How can a protein grip a surface made mostly of loops, where long, positively charged side chains lie among polar and greasy ones? That is the problem posed by this site on a eukaryotic DUF4326 domain-containing protein. The binder is a nanobody, with loops CDR1, CDR2 and CDR3. All structures and outcomes here come from computation, with no affinity measured.

Target: MSVCSIRKKDLNKRGIESFAEWLDRPDSVYIGRRQVYVQGTFNSKWKNPFSVKKYGREGCIQKYREMIVGSELMQDLEELRGKELGCWCFPEKCHGDVLLELLESRRM

Starting nanobody: QVQLVETGGGLVQPGGSLRLSCAASGFEFEFSDFGWARQVPGKGLEWVSYIDNDDDFYYQDSVKGRFTISRDNAKSTVYLQMNSLKPEDTAVYYCATDAFINGRWYPLLSWGQGTQVTVSS

This is the structural model for those sequences.
Amino acid sequence: MSVCSIRKKDLNKRGIESFAEWLDRPDSVYIGRRQVYVQGTFNSKWKNPFSVKKYGREGCIQKYREMIVGSELMQDLEELRGKELGCWCFPEKCHGDVLLELLESRRM
Amino acid sequence: QVQLVETGGGLVQPGGSLRLSCAASGFEFEFSDFGWARQVPGKGLEWVSYIDNDDDFYYQDSVKGRFTISRDNAKSTVYLQMNSLKPEDTAVYYCATDAFINGRWYPLLSWGQGTQVTVSS
Repeated sequence: MSVCSIRKKDLNKRGIESFAEWLDRPDSVYIGRRQVYVQGTFNSKWKNPFSVKKYGREGCIQKYREMIVGSELMQDLEELRGKELGCWCFPEKCHGDVLLELLESRRM
Repeated sequence: QVQLVETGGGLVQPGGSLRLSCAASGFEFEFSDFGWARQVPGKGLEWVSYIDNDDDFYYQDSVKGRFTISRDNAKSTVYLQMNSLKPEDTAVYYCATDAFINGRWYPLLSWGQGTQVTVSS
């Protein structure tokens, strides 16, 4: 399980033409928000609703962690095991790192 | 249950203004995102505007500068202020949401029933 960038330039370096092509892969999970100017995006159930603009990089991640730990999404974490988590912020630290940490803490 | 009810459509002359309202219920409005889409006669459904939970927004080029999307969390209502209306703006306008329910985002939009806007002399 890993976090990756789904920005077009980063996907193109991997030979992937578009977000839609990346998303069609069986091991891909999108964890970002809808961007209406990027075709095929949607608000993932894993989206971080706390923006870097409002809370800063560390603050938005901490708020996301607190939200996830207290939510029913903890029951769904196993869906992410073995998957590539696509986000807009990689390689910057993001909410995808929280999901990796939480899943790793649940080893088996 | 997610409900979206559009109001404010009608017949208006070119150059006129209308304000559409979208009353929302059945989900956590504050964390949800909203959009307006329209069905122009003889064409497919197209996005007009979109606003996320952080008040970042998008406008289609043809309405930029004339239309304004906004939200009022206290009233659980989304608005579309439409100024300088043109005959080409004639369409059924639909409110849509990326709803946040029980601590999770749903990947599919929820839609209202639509409201007709007609711009004609």

Numbering runs sequentially along each chain, not by an antibody scheme. Each round mutates the current lead, the best nanobody so far.

## Round 1: Asp98

Asp98 in CDR3 forms a salt bridge with target Arg34 and rests against target Asn43. What does p.Asp98Gln do?

It is predicted to weaken binding greatly, and no reliable pose emerges. Glutamine is longer and neutral, so the likely cost is the lost charge pairing with Arg34.

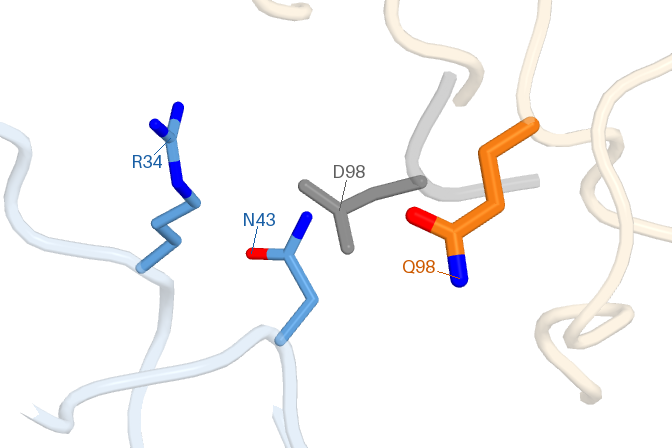
The p.Asp98Gln site with target Arg34 and Asn43, showing the old side chain in gray, the new in orange and target residues in blue. Only one of the repeated predictions is pictured each time, with dashes for its possible hydrogen bonds; only those that persist from model to model count as bonds in the text.

## Round 2: Leu109

Leu109 in CDR3 lies against target Arg34. Does p.Leu109Tyr improve the fit?

The variant is predicted to bind more weakly, and its placement is uncertain. A rigid ring may fit poorly where leucine meets the arginine.

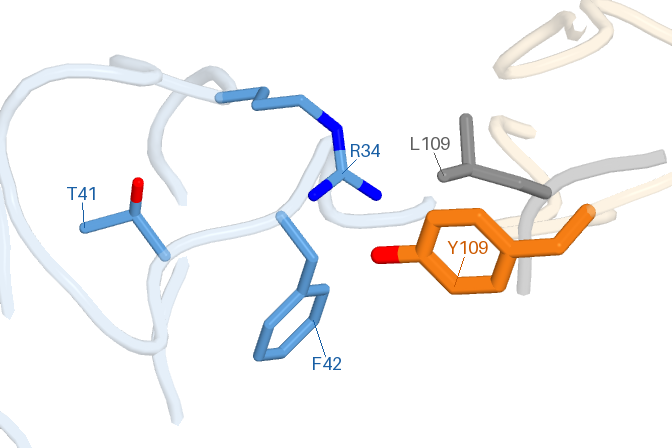
The p.Leu109Tyr variant overlaid on the lead's pose, with target Arg34, Thr41 and Phe42.

## Round 3: Asp33 and Trp105

Asp33 in CDR1 hydrogen-bonds to target Asn43 and pairs with target Lys47. Trp105 in CDR3 covers target Asn43, Ser44, Lys45, Lys47 and Pro49. How does p.Asp33Glu/p.Trp105Glu fare?

The calculation strongly disfavors it and finds no convincing pose. The longer acid at 33 may misalign, or a charge at 105 may replace packing badly; the pair cannot tell us which.

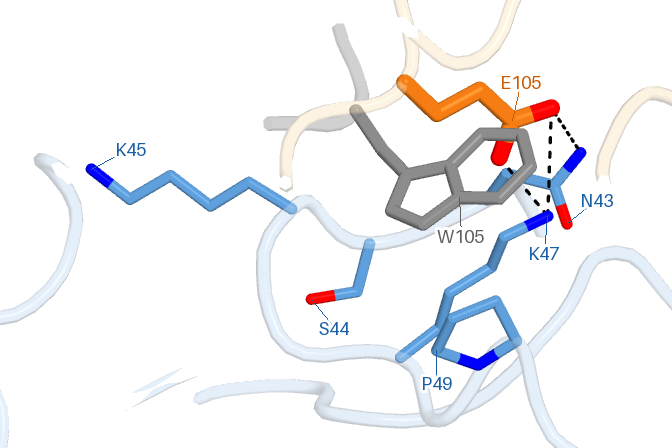
The p.Trp105Glu site with target Asn43, Ser44, Lys45, Lys47 and Pro49.

## Round 4: Tyr50

Tyr50 in CDR2 sits against target Arg34 and Val36. What follows from p.Tyr50Phe, which removes only the hydroxyl?

Predicted binding weakens, without a dependable pose. The hydroxyl seems to matter, although the original packing contacts do not explain why.

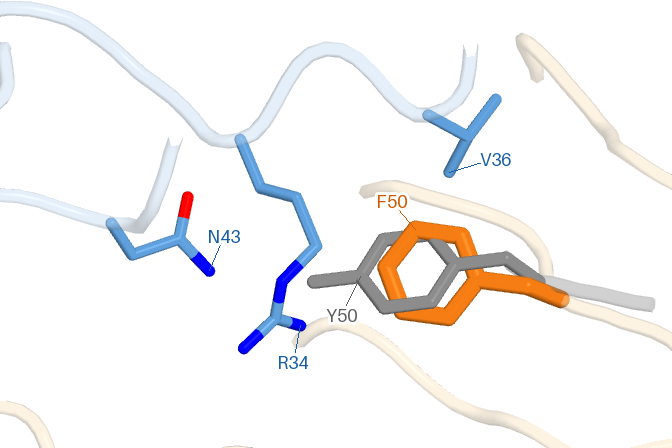
The p.Tyr50Phe site with target Arg34, Val36 and Asn43.

## Round 5: Tyr50 and Tyr58

Tyr50 touches target Arg34 and Val36, and Tyr58, also in CDR2, touches the same valine. Is p.Tyr50Asp/p.Tyr58Phe a good exchange?

It is disfavored by the calculation, with the complex left unresolved. Aspartate could attract Arg34 but offers Val36 little to pack against, and the hydroxyl lost at 58 may also count.

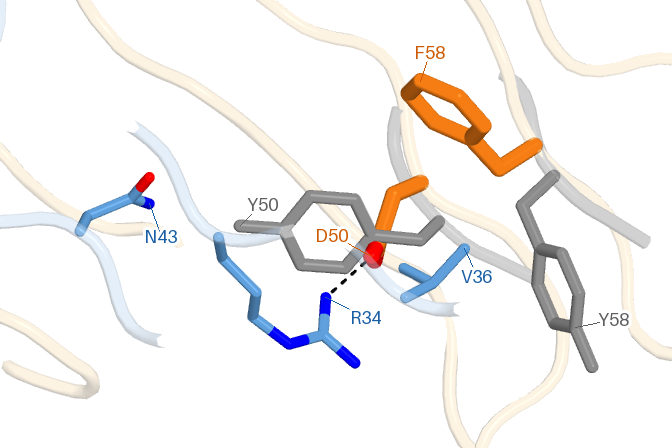
The p.Tyr50Asp/p.Tyr58Phe sites with target Arg34, Val36 and Asn43.

## Round 6: Asp33 and Asp56

Asp33 engages target Asn43 and Lys47, while Asp56 in CDR2 pairs with target Arg33. What happens with p.Asp33Glu/p.Asp56Ile?

Binding is predicted to be far weaker, and no trustworthy pose results. Isoleucine cannot form a salt bridge, and glutamate may overreach its partners. Either could be responsible.

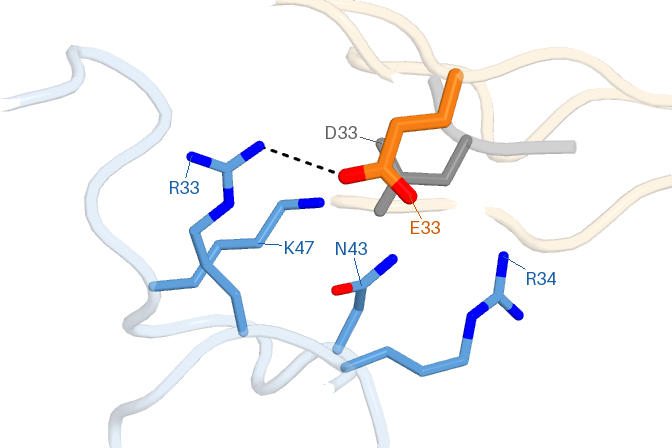
The p.Asp33Glu site with target Arg33, Arg34, Asn43 and Lys47.

## Round 7: Tyr58

The binder's Tyr58 leans on target Val36. Can leucine do that job in p.Tyr58Leu?

The mutation is predicted to weaken binding and leaves the pose in doubt. Leucine is hydrophobic too, so shape or reach probably matters here.

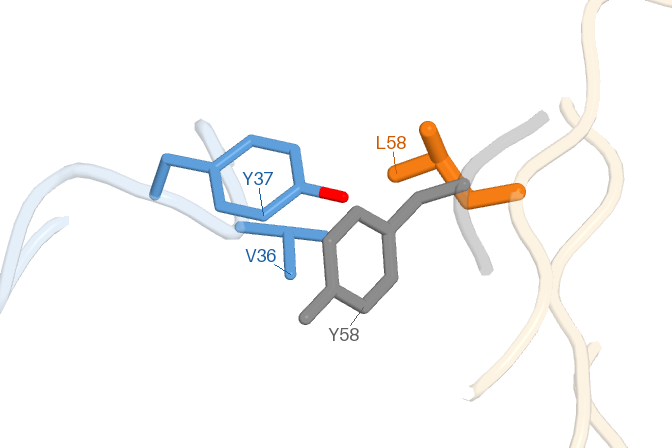
The p.Tyr58Leu site with target Val36 and Tyr37.

## Round 8: Trp105

Trp105 spreads over target Asn43, Ser44, Lys45, Lys47 and Pro49. What is the effect of p.Trp105Pro?

The variant is predicted to bind more tightly and becomes the current lead. Proline keeps all those contacts except Pro49. The binder's Phe100 now packs against target Lys47, and its Arg104 against target Lys45. Salt bridges from Asp52 to target Arg33 and from Arg104 to target Asp76 disappear. A compact, rigid residue may brace CDR3 and let its neighbors approach.

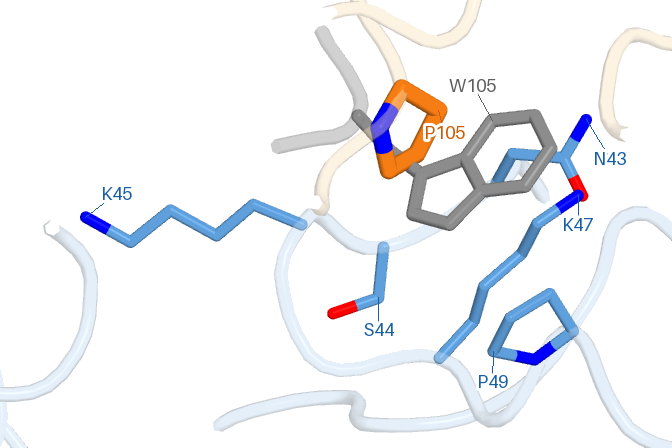
The p.Trp105Pro site with target Asn43, Ser44, Lys45, Lys47 and Pro49.

## Round 9: Asp52 and Asn53

In the new lead's CDR2, Asp52 only grazes target Arg33. Asn53 hydrogen-bonds to target Arg33 and the Pro49 backbone, and through its own backbone to target Lys54. How does p.Asp52Ser/p.Asn53Met compare?

It is heavily disfavored by the calculation, which cannot place it reliably. Methionine cannot reproduce the amide's hydrogen bonds, a plausible cause, though the serine may contribute.

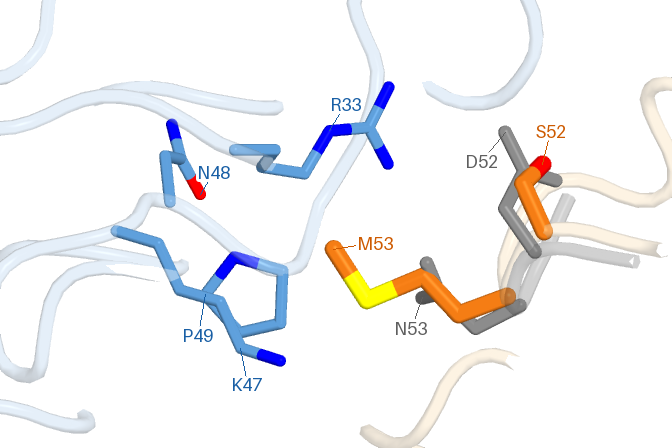
The p.Asp52Ser/p.Asn53Met sites with target Arg33, Lys47, Asn48 and Pro49.

## Round 10: Phe100 and Gly103

In CDR3, Phe100 contacts target Lys47, Pro49 and Met67, and Gly103 brushes target Met67 and Leu73. What comes of p.Phe100Leu/p.Gly103Asp?

Predicted binding weakens sharply, with no credible pose. Leucine may cover less of the patch than the ring did, and aspartate could bring a charge near nonpolar side chains.

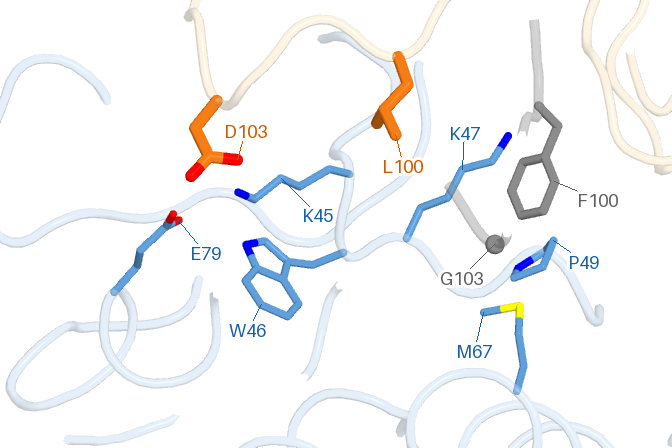
The p.Phe100Leu/p.Gly103Asp variant overlaid on the lead's pose, with target Lys45, Trp46, Lys47, Pro49, Met67 and Glu79.

## Round 11: Asn53 and Asp56

Asn53 hydrogen-bonds with target Arg33, Pro49 and Lys54, and Asp56 now pairs with target Lys53. Does p.Asn53Thr/p.Asp56Leu help?

This pair is predicted to bind more weakly. Thr53 only skims target Pro49 and Ser51, and Leu56 finds no lasting partner. The binder's Asp52 regains its bridge to target Arg33, but CDR3 loses some packing on target Lys45 and Asn43. The lost polar bonds probably outweigh the gain.

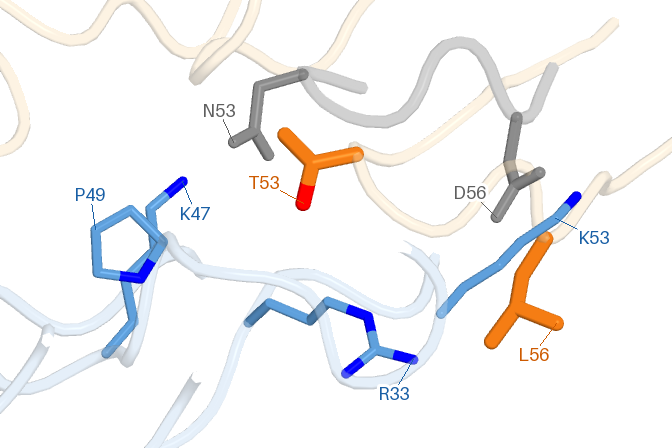
The p.Asn53Thr/p.Asp56Leu sites with target Arg33, Lys47, Pro49 and Lys53.

## Round 12: Asp33 and Leu108

Asp33 bonds to target Asn43 and Lys47, whereas Leu108 in CDR3 has no consistent target contact. What should we expect of p.Asp33Val/p.Leu108Tyr?

The calculation disfavors it by a wide margin and settles on no firm pose. Valine can make neither of aspartate's bonds, so it is the likelier cause, though it is not tested alone.

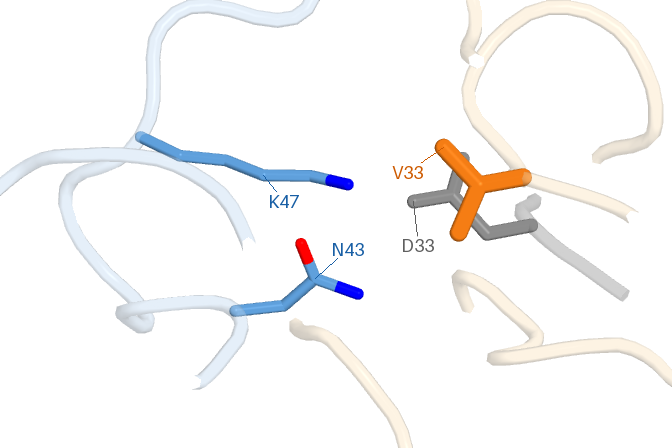
The p.Asp33Val site with target Asn43 and Lys47.

## Round 13: Asp54 and Tyr58

Asp54 in CDR2 forms salt bridges with target Arg33 and Lys54 and hydrogen-bonds to target Ser51. Tyr58 now contacts target Val36 and Tyr37. Where does p.Asp54Tyr/p.Tyr58Met land?

Predicted binding is essentially unchanged, so the lead stays. Tyr54 packs against target Arg33, Pro49 and Ser51 and hydrogen-bonds to the target's Asn48 backbone, while Met58 keeps only Val36. The binder's Asp52 and Asp56 both pair with target Arg33, the latter leaving target Lys53. Gains and losses appear to cancel.

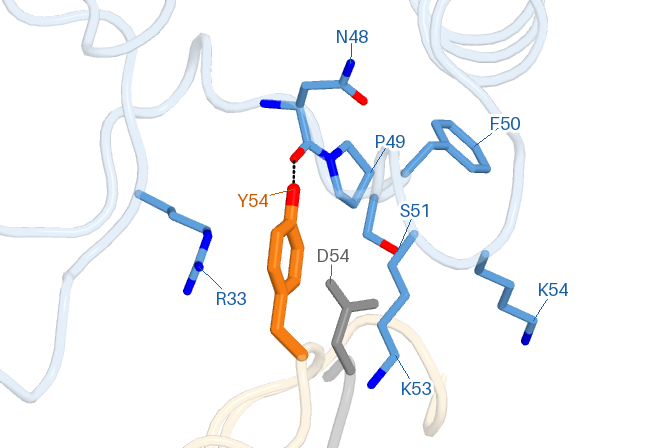
The p.Asp54Tyr site with target Arg33, Asn48, Pro49, Phe50, Ser51, Lys53 and Lys54.

## Round 14: Asp33 and Phe100

Target Lys47 meets both Asp33, which also bonds to target Asn43, and Phe100, which also covers target Pro49 and Met67. What does p.Asp33Gly/p.Phe100Leu do?

It is predicted to bind much more weakly, in no well-defined orientation. Removing both the acid and the ring probably leaves Lys47 poorly held.

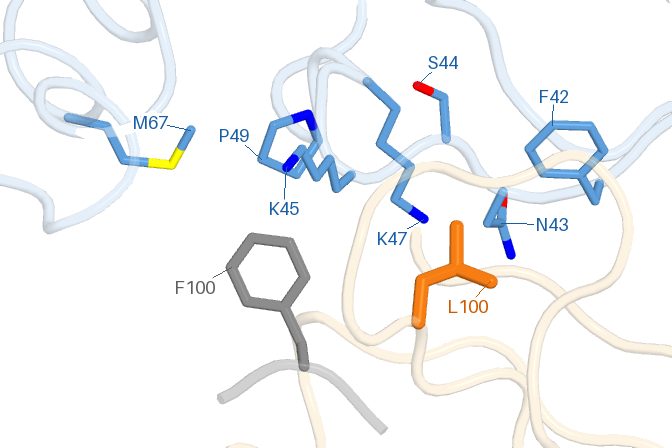
The variant's p.Phe100Leu site overlaid on the lead's pose, with target Asn43, Lys45, Lys47, Pro49 and Met67 among the residues drawn.

## Round 15: Tyr58 and Phe100

Tyr58 lies on target Val36 and Tyr37, and Phe100 on target Lys47, Pro49 and Met67. How does p.Tyr58Val/p.Phe100Val perform?

The pair is predicted to weaken binding severely, and the pose is unreliable. Valine is probably too short to replace a ring at one or both sites.

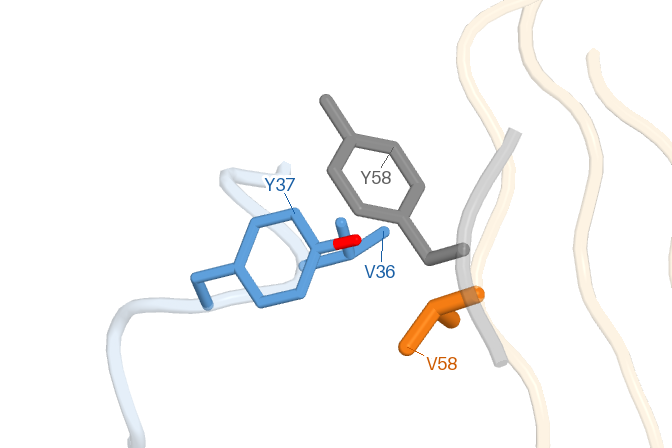
The p.Tyr58Val site with target Val36 and Tyr37.

## Round 16: Asp52 and Leu108

Asp52 makes only glancing contact with target Arg33, and Leu108 has no regular partner. What results from p.Asp52Tyr/p.Leu108Glu?

It is favored by the calculation and becomes the current lead. Tyr52 packs against target Arg33 and Arg34 and hydrogen-bonds to the Arg34 backbone. Glu108 makes no sustained contact. The binder's Asp56 switches from target Lys53 to Arg33, and Leu109 returns to target Arg34, while Asp54 and Asp98 lose hydrogen bonds to target Ser51 and Asn43, respectively. The tyrosine's contacts are the more visible explanation, but Glu108 could help by attracting this basic surface from a distance.

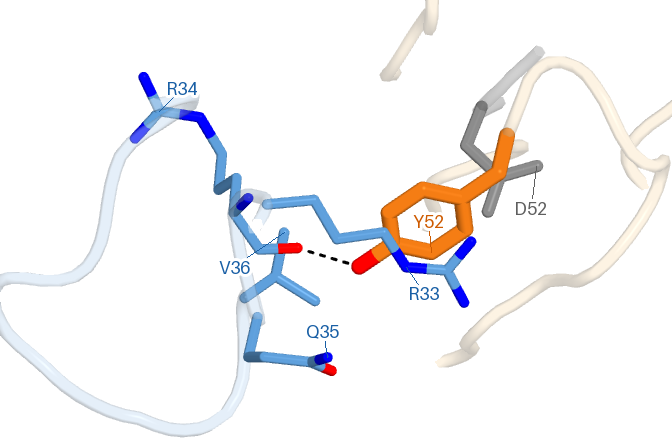
The p.Asp52Tyr site with target Arg33, Arg34, Gln35 and Val36.

## Round 17: Asn102 and Tyr106

Neither Asn102 nor Tyr106, both in CDR3, touches the target consistently. Does p.Asn102Leu/p.Tyr106Pro make a difference?

It is predicted to strengthen binding and takes over as the lead. Leu102 lightly touches target Met67, and Pro106 packs against target Lys45. Pro105 moves from target Lys45 and Lys47 to Leu73, and Gly103 gains a backbone-to-backbone hydrogen bond with target Glu72. Adjacent prolines may set the loop against this helix, although neither mutation can be credited alone.

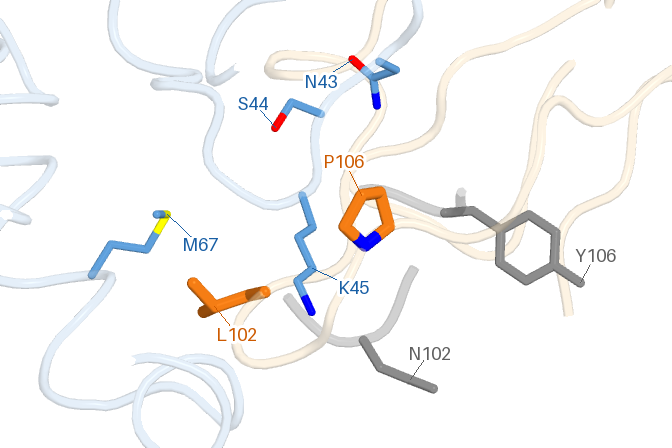
The p.Asn102Leu/p.Tyr106Pro sites with target Asn43, Ser44, Lys45 and Met67.

## The resulting nanobody

The best design carries p.Asp52Tyr/p.Asn102Leu/p.Trp105Pro/p.Tyr106Pro/p.Leu108Glu. It is predicted to bind far more tightly than the starting nanobody, through a confidently modelled interface.

Its sequence: QVQLVETGGGLVQPGGSLRLSCAASGFEFEFSDFGWARQVPGKGLEWVSYIYNDDDFYYQDSVKGRFTISRDNAKSTVYLQMNSLKPEDTAVYYCATDAFILGRPPPELSWGQGTQVTVSS

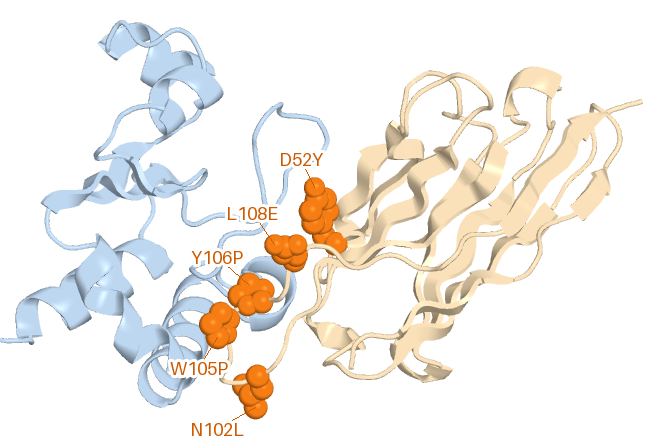
The whole complex, with the target pale blue, the binder pale orange and side chains that differ from the start as orange spheres.

## What this target wants

The predictions favor short acids facing the target's basic residues: binder Asp98 at Arg34, Asp33 at Lys47, and Asp54 and Asp56 at Arg33. Asp98 is the one tested alone. Every variant altering Asp33 is strongly disfavored, though each carries a second mutation, and position 54 can accept tyrosine alongside Met58.

They also favor aromatic packing: binder Tyr50, Tyr52 and Tyr58 along the target's Arg33–Tyr37 loop, and Phe100 on target Pro49 and Met67. The binder's Asn53 supplies hydrogen bonds, Leu109 suits target Arg34, and prolines at 105 and 106 accompany a CDR3 that reaches target Lys45, Glu72 and Leu73.

The calculations argue against glutamine at binder position 98, tyrosine at 109, phenylalanine at 50 and leucine at 58. Less directly, they discourage replacing Asp33, Asn53 or Asp56 or shrinking Phe100. The predicted gains come from reshaping CDR3 and from mutating lightly engaged positions while keeping the main salt bridges.